User: The target is a DUF1858 domain-containing protein from Actinomycetes.

Target sequence: MSADGPPWPPVRGSTTITELIRRHPDGSATRLLSAIGVGCVYCGGAPREPITLAARRHGRDPGAFLRVCQALDDGWPSDELIAAARAKKPKEG

Starting binder: SRLRWIVEFAELTVDAIRDDDDILTEDFLEDLIKFVNAYEALSPRERRLIRLFRRAIRKMEEFLRTKSPEVRREILEIRREIKKLYKEIEADN

Here is the predicted structure of the unmutated complex.
């Protein structure tokens, strides 16, 4: 990375929910997870699961999860990105 | 299980290849490599499964370079072998 900026590497498919929350100490990651409908992951225990596998477990598009989580670095994601992450992925199974 | 995560990440990578999304493919493939390299296989079947993953990874890298439909077909064949072997491992648990 070119800046003196983030102490964190870029958000990736393997970024865990724990890492995402630590990355955003202002609580915005927790609010985002609630907004995209996966907030209950805390009820099941420690969130060491990668964000893209969490998406798959909840029947969501892993790419949409990745994009909305990446966008959080730049501020609250657009409603369009949040909606894409909430939408059930049509999957041929 | 960490093995389940590796299998699921391989599926994500195949889906990205099918969608012709090189950026997402590279992201998922990099993570798949890390997961495979970190996995400590404990049984002959797990060691064989890890070898299949490594073969798949080499073909996915080749696909990114060449975009060959033949290489894509090879990846899908390895994916079938991976799923078959993983189901056998699951059945023994």
């Amino acid at each position: 990375m070119s800046a003196d900026g983030p102490p964190w590497p870029p958000v990736r498919g393997s970024t865990t929910i724990t890492e995402l929350i630590r990355r955003h100490p202002d609580g915005s990651a927790t609010r985002l997870l609630s907004a995209i409908g996966v907030g209950c992951v805390y009820c099941g225990g420690a969130p060491r699961e990668p964000i893209t596998l969490a998406a798959r477990r909840h029947g969501r598009d892993p790419g949409a999860f990745l994009r909305v989580c990446q966008a959080l670095d730049d501020g609250w994601p657009s409603d369009e990105l949040i909606a894409a992450a909430r939408a059930k992925k049509p999957k041929e199974g | 299980s960490r093995l389940r995560w590796i299998v699921e990440f391989a599926e994500l990578t195949v889906d990205a290849i099918r969608d012709d999304d090189d950026i997402l493919t590279e992201d998922f493939l990099e993570d798949l490599i890390k997961f495979v390299n970190a996995y400590e296989a404990l049984s002959p079947r797990e060691r064989r499964l890890i070898r299949l993953f490594r073969r798949a990874i080499r073909k996915m890298e080749e696909f990114l370079r060449t975009k060959s439909p033949e290489v894509r077909r090879e990846i899908l064949e390895i994916r079938r072998e991976i799923k078959k072997l993983y189901k056998e491992i699951e059945a023994d648990n």

Model: Every structure and outcome here comes from computational prediction, not from an assay.

User: What does E to I at position 8, in the binder's first helix, do?

Model: The starting binder has no reliable placement on the target, so E8 has no assignable partners. The modelled interaction gets weaker, and the starting design remains the reference, the best design so far. The variant cannot be placed either, so contacts offer no explanation.

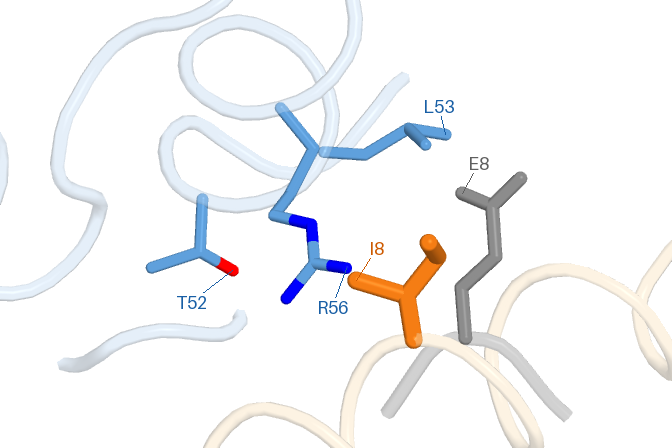
E to I at position 8, with the old side chain gray, the new one orange, and target T52, L53 and R56 blue. The close-ups each come from a single predicted structure, whose polar contacts are dashed; the text counts only contacts that most of the models share.

User: And L to E at position 12, in the same helix?

Model: L12's partners are equally uncertain. This substitution is predicted to destabilize the complex and is dropped. The binder's position stays unresolved, leaving the cause open.

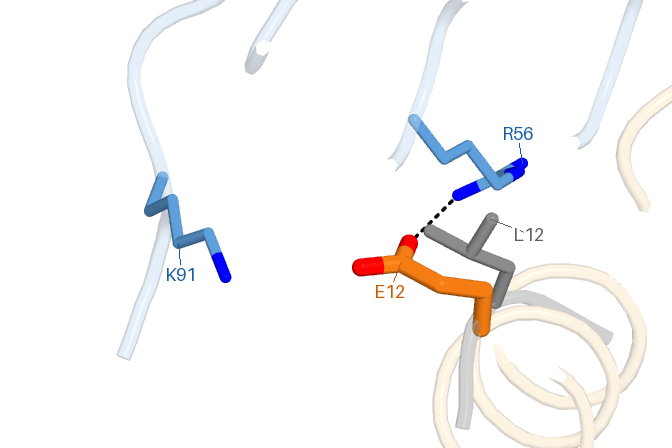
L to E at position 12 near target R56 and K91, with the old binder overlaid on the new pose.

User: What about D to K at position 31, in the second helix?

Model: D31 has no dependable contacts to compare. Reversing its charge weakens the modelled interaction, so D31 stays. Again, no trustworthy arrangement emerges to show why.

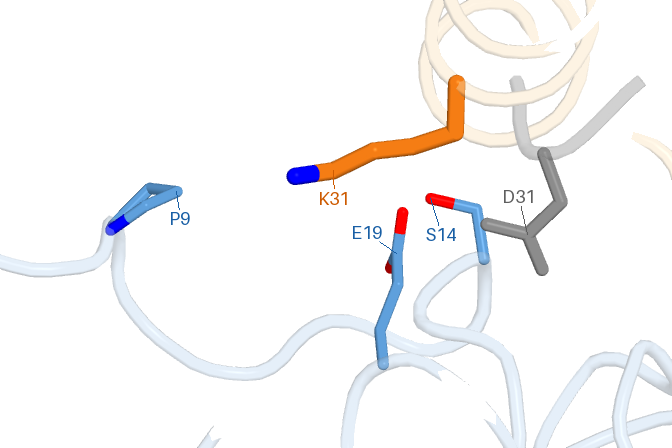
D to K at position 31 near target P9, S14 and E19, with the old binder overlaid on the new pose.

User: A turn along that helix, what does K to M at position 34 do?

Model: K34 also lacks defined partners. The modelled interaction gets stronger, and this variant becomes the reference. The binder now has a credible placement, with M34 just grazing target S14. Removing a positive charge may help against an arginine-rich target, but so faint a contact explains little.

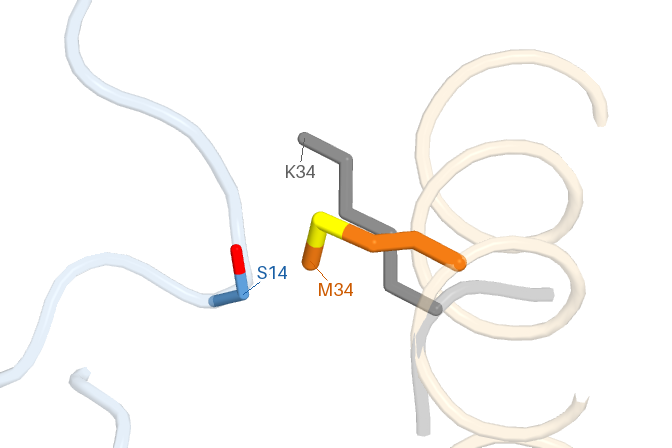
K to M at position 34, with target S14.

User: With M34 in place, how does E to I at position 8 fare?

Model: In this reference, E8 rests against target L53. Isoleucine is predicted to destabilize the complex greatly and is not kept. The binder loses its defined placement, perhaps because a rigid, branched side chain fits poorly where flexible glutamate lies.

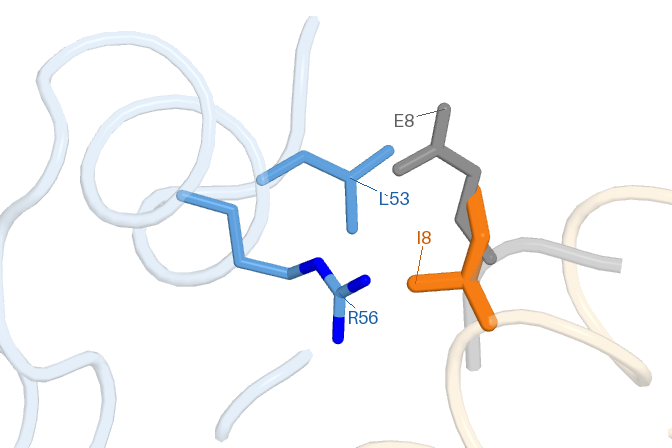
E to I at position 8, with target L53 and R56.

User: What if W to N at position 5 comes together with M to F at position 60?

Model: W5, in the first helix, lies against target R48, E49, P50 and L53, while M60, in the third, has no consistent target contact. The modelled interaction gets much weaker, so the reference stands. The variant has no reliable placement, and neither substitution can be blamed individually.

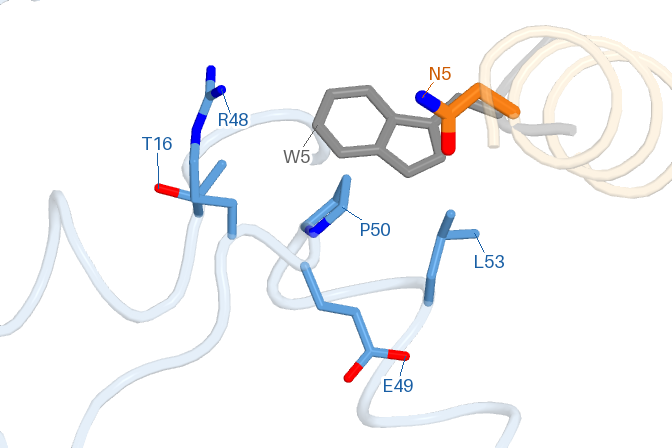
W to N at position 5 near target T16, R48, E49, P50 and L53, with the variant overlaid on the earlier pose.

User: What happens with D to E at position 27, in the second helix?

Model: D27 makes a salt bridge and a backbone hydrogen bond with target R12. The substitution is predicted to stabilize the complex greatly, and it joins M34 in the reference. E27 pairs with target R67 instead, and binder F28 gains contact with target P62. The longer side chain probably reaches a different arginine, letting the helix sit more favorably.

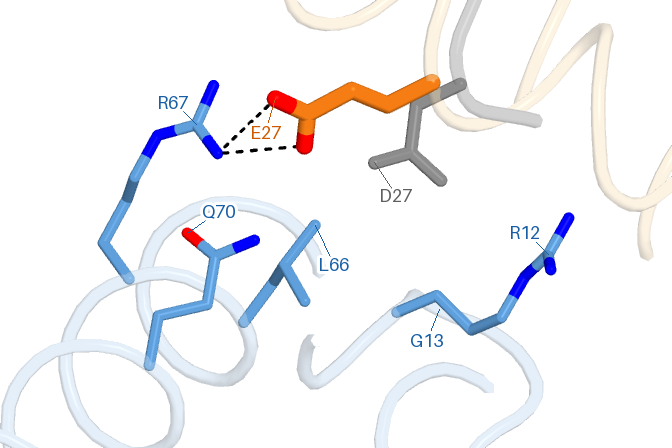
D to E at position 27, with target R12, G13, L66, R67 and Q70.

User: Next door, what about F to V at position 28?

Model: F28 sits against target T52 and P62. With valine the modelled interaction becomes far weaker, so F28 is retained. V28 makes no lasting target contact. Binder E27 now touches target L66 but loses its salt bridge to R67, and binder E8 loses its bridge to target R56. Valine seems too short to replace the ring, with effects spreading across both helices.

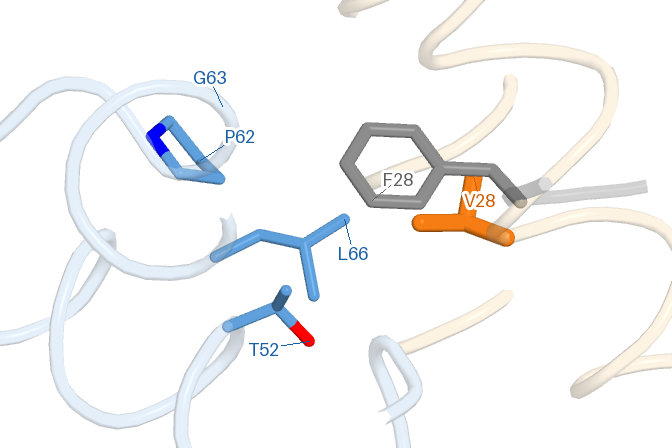
F to V at position 28, with target T52, P62, G63 and L66.

User: And E to R at position 27?

Model: E27 forms the salt bridge with target R67. A large destabilization is predicted, and glutamate stays. R27 only brushes target Q70. Binder E8 loses its bridge to target R56, while binder D15 is no longer near the like-charged target E92. The likely problem is a positive charge where R67 favors a negative one.

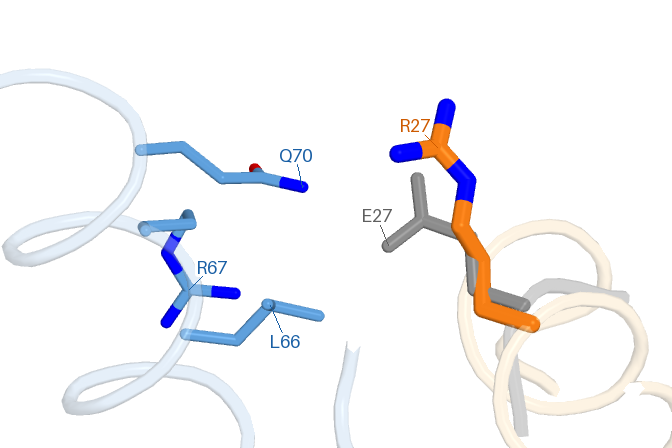
E to R at position 27, with target L66, R67 and Q70.

User: How about E to W at position 8?

Model: E8 touches target L53 and pairs with R56. The modelled interaction gets much weaker, leaving the reference unchanged. W8 spreads over target T52, L53, R56 and P62, and binder L12 and F28 gain target T52 and L66, respectively. However, binder W5, F9 and L12 lose their respective contacts with target E49, L53 and R56. The bulky ring apparently makes room by displacing its neighbors.

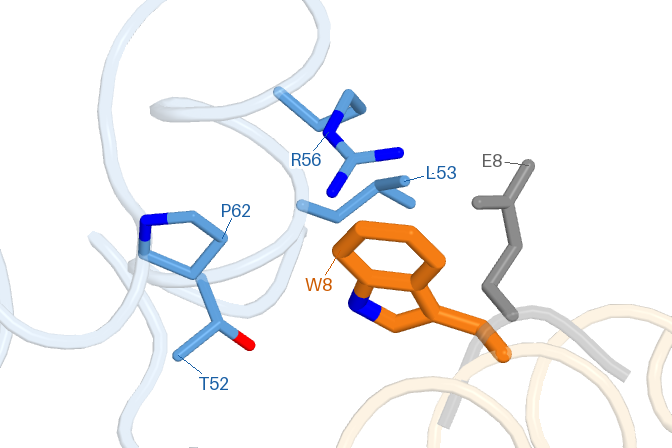
E to W at position 8, with target T52, L53, R56 and P62.

User: What is the effect of L to Y at position 24, in the second helix?

Model: L24 nestles against target G63. Tyrosine is predicted to destabilize the complex sharply, so the reference keeps leucine. The variant has no dependable placement, so Y24's contacts are unknown. Because glycine has no side chain, L24 presumably lies close to the target's backbone, where a larger ring with a polar tip may not fit.

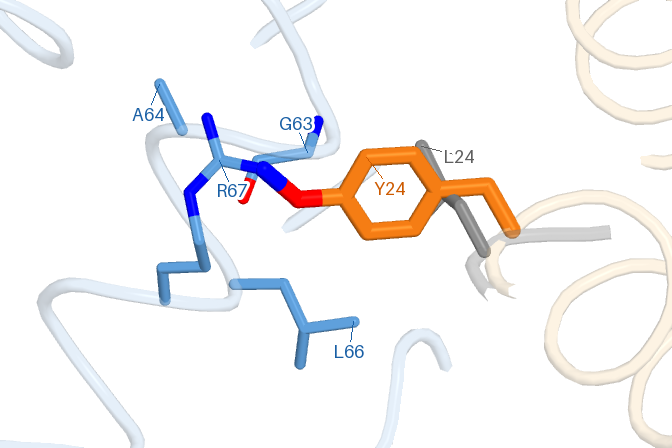
L to Y at position 24, with target G63, A64, L66 and R67.

User: What does E to Q at position 8 do?

Model: E8 still touches target L53 and pairs with R56. The predicted stability is about the same, and the reference holds. Q8 keeps the L53 contact without the salt bridge. Binder L12 loses target R56, and binder D15 leaves the vicinity of target E92. The charge at position 8 therefore looks dispensable when the shape is preserved.

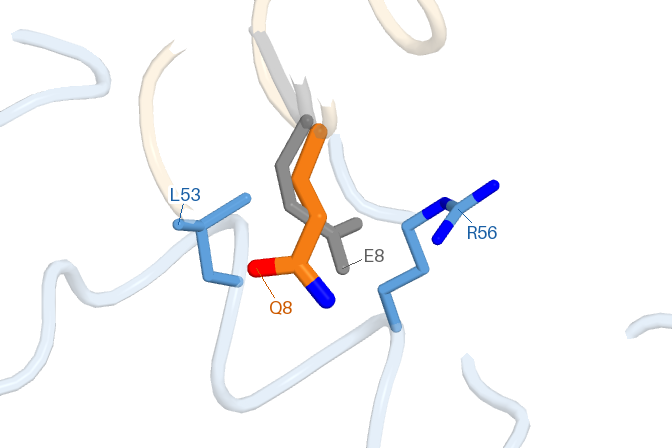
E to Q at position 8, with target L53 and R56.

User: What about E to G at position 8 together with I to Q at position 23?

Model: E8 has those same partners, and I23, in the second helix, skims target R67. The pair is predicted to stabilize the complex, and both enter the reference. G8 hardly reaches target L53, and Q23 still only skims R67. Meanwhile, binder E11 gains a salt bridge with target R56, and binder L12 gains contact with target T52. Less bulk at position 8 may let the helix settle, consistent with the isoleucine and tryptophan results, but neither substitution is isolated.

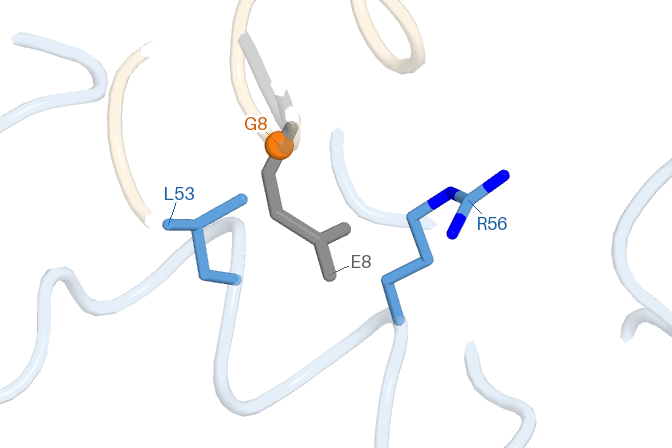
E to G at position 8, with target L53 and R56.

User: What comes of I to M at position 50?

Model: I50, in the third helix, has no persistent target contact. The modelled interaction is essentially unchanged, so I50 stays. M50 finds no steady partner either, which probably explains the indifference.

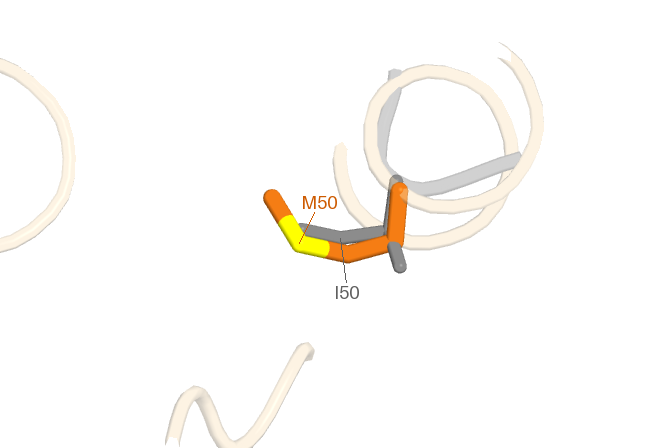
I to M at position 50, with no target residue close enough to draw.

User: And E to D at position 11, in the first helix?

Model: E11 lies along target R56 and forms a salt bridge with it. Predicted stability hardly moves, and the substitution is not adopted. D11 keeps the bridge, although both it and binder L12 lose their packing against R56. Charge seems to matter more than length here.

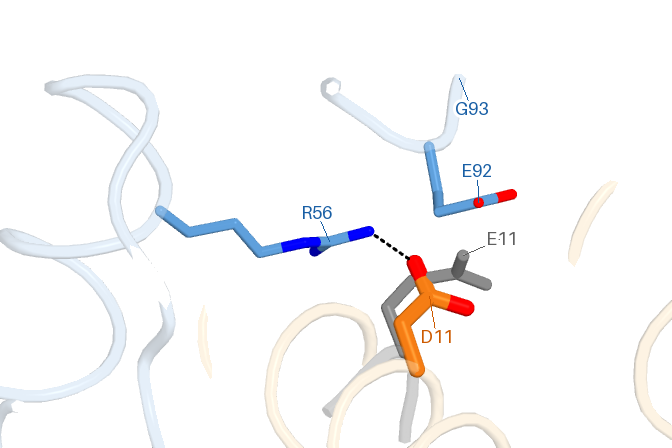
E to D at position 11, with target R56, E92 and G93.

User: What about E to Q at position 74?

Model: E74, in the fourth helix, has no regular partner on the target. The modelled interaction stays about as strong, and the reference is retained. Q74 is likewise unengaged, so this charge probably matters little. Binder L12 loses contact with target R56 at no evident cost.

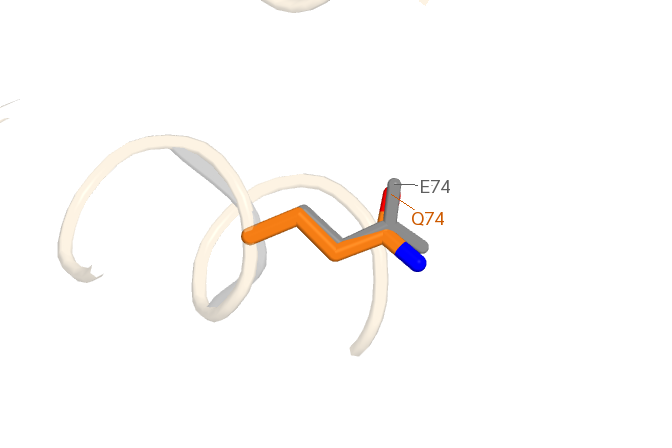
E to Q at position 74, with no target residue near enough to show.

User: How does F to K at position 28 fare?

Model: The F28 ring still covers target T52 and P62. Lysine is predicted to destabilize the complex severely and is discarded. The binder can no longer be placed with confidence. Together with the valine result, this suggests that the patch needs a large nonpolar side chain.

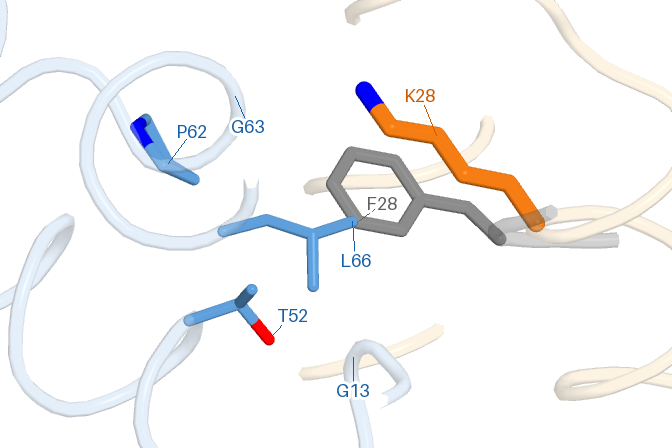
F to K at position 28 near target G13, T52, P62, G63 and L66, with the variant overlaid on the earlier pose.

User: What does W to N at position 5 do by itself?

Model: W5 now leans on target R48, P50 and L53. There is little change in the modelled interaction, and W5 stays. N5 only grazes P50 and L53, so the ring appears dispensable here. That casts suspicion on M to F at position 60 in the earlier pair, though the reference has changed since then.

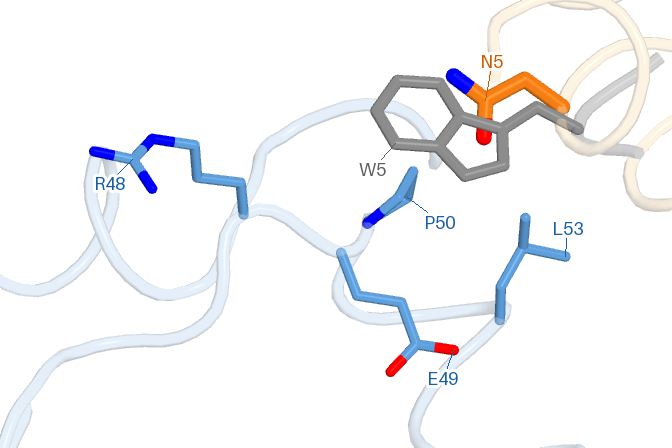
W to N at position 5, with target R48, E49, P50 and L53.

User: And E to D at position 11 combined with E to Q at position 74?

Model: E11 packs and pairs with target R56, while E74 has no steady partner. The complex is predicted to be about as stable, so neither is carried forward. D11 keeps both kinds of contact, Q74 stays unengaged, and binder D15 loses its salt bridge with R56. The acid at position 11 may be enough for that arginine.

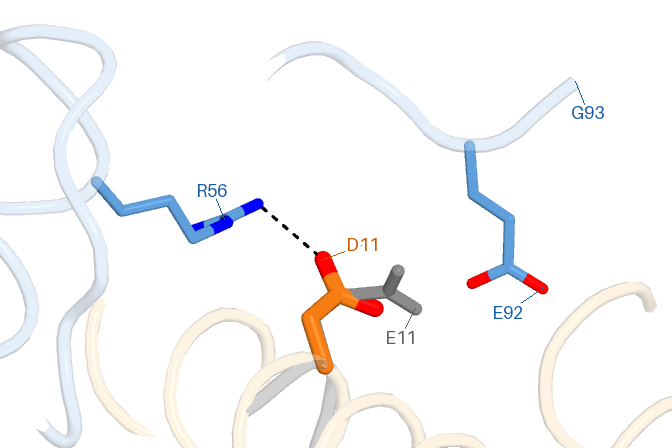
E to D at position 11 in the combined variant, with target R56, E92 and G93.

User: Which design is best overall?

Model: It is the reference carrying E to G at position 8, I to Q at position 23, D to E at position 27 and K to M at position 34. Its modelled interaction is far stronger than the starting binder's, and its interface is confidently predicted.

Final binder: SRLRWIVGFAELTVDAIRDDDDQLTEEFLEDLIMFVNAYEALSPRERRLIRLFRRAIRKMEEFLRTKSPEVRREILEIRREIKKLYKEIEADN

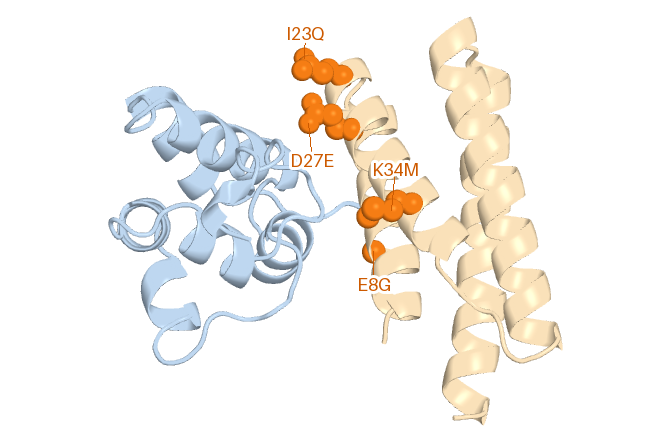
The whole final complex, with the target pale blue, the binder pale orange and the side chains that differ from the start as orange spheres.

User: What does this target want from a binder?

Model: The predictions favor a nonpolar center on the binder's first two helices, bordered by acidic residues. The best-supported choices are a large nonpolar ring at position 28, against target T52 and P62, and glutamate at position 27, which pairs with target R67 and hydrogen bonds to Q70. Binder F9 covers target G13, S14, P50 and L53, while binder L12 meets target T52, L53, R56 and P62. Binder L24 rests on target G63, and binder F35 on target S14.

Around that center, binder E11 and D15 pair with target R56, and binder D19 with target K89. Binder D31 pairs with target R12 and hydrogen bonds to G13 and S14. Either acid serves at position 11, methionine is preferred to lysine at 34, and position 5 tolerates asparagine in the final design. The roles of F9, D15, D19 and F35 rest on modelled contacts alone.

The predictions disfavor positive charge at positions 27, 28 and 31, glutamate at 12, valine at 28 and tyrosine at 24. At position 8, they favor a small or flexible residue over a branched or bulky one.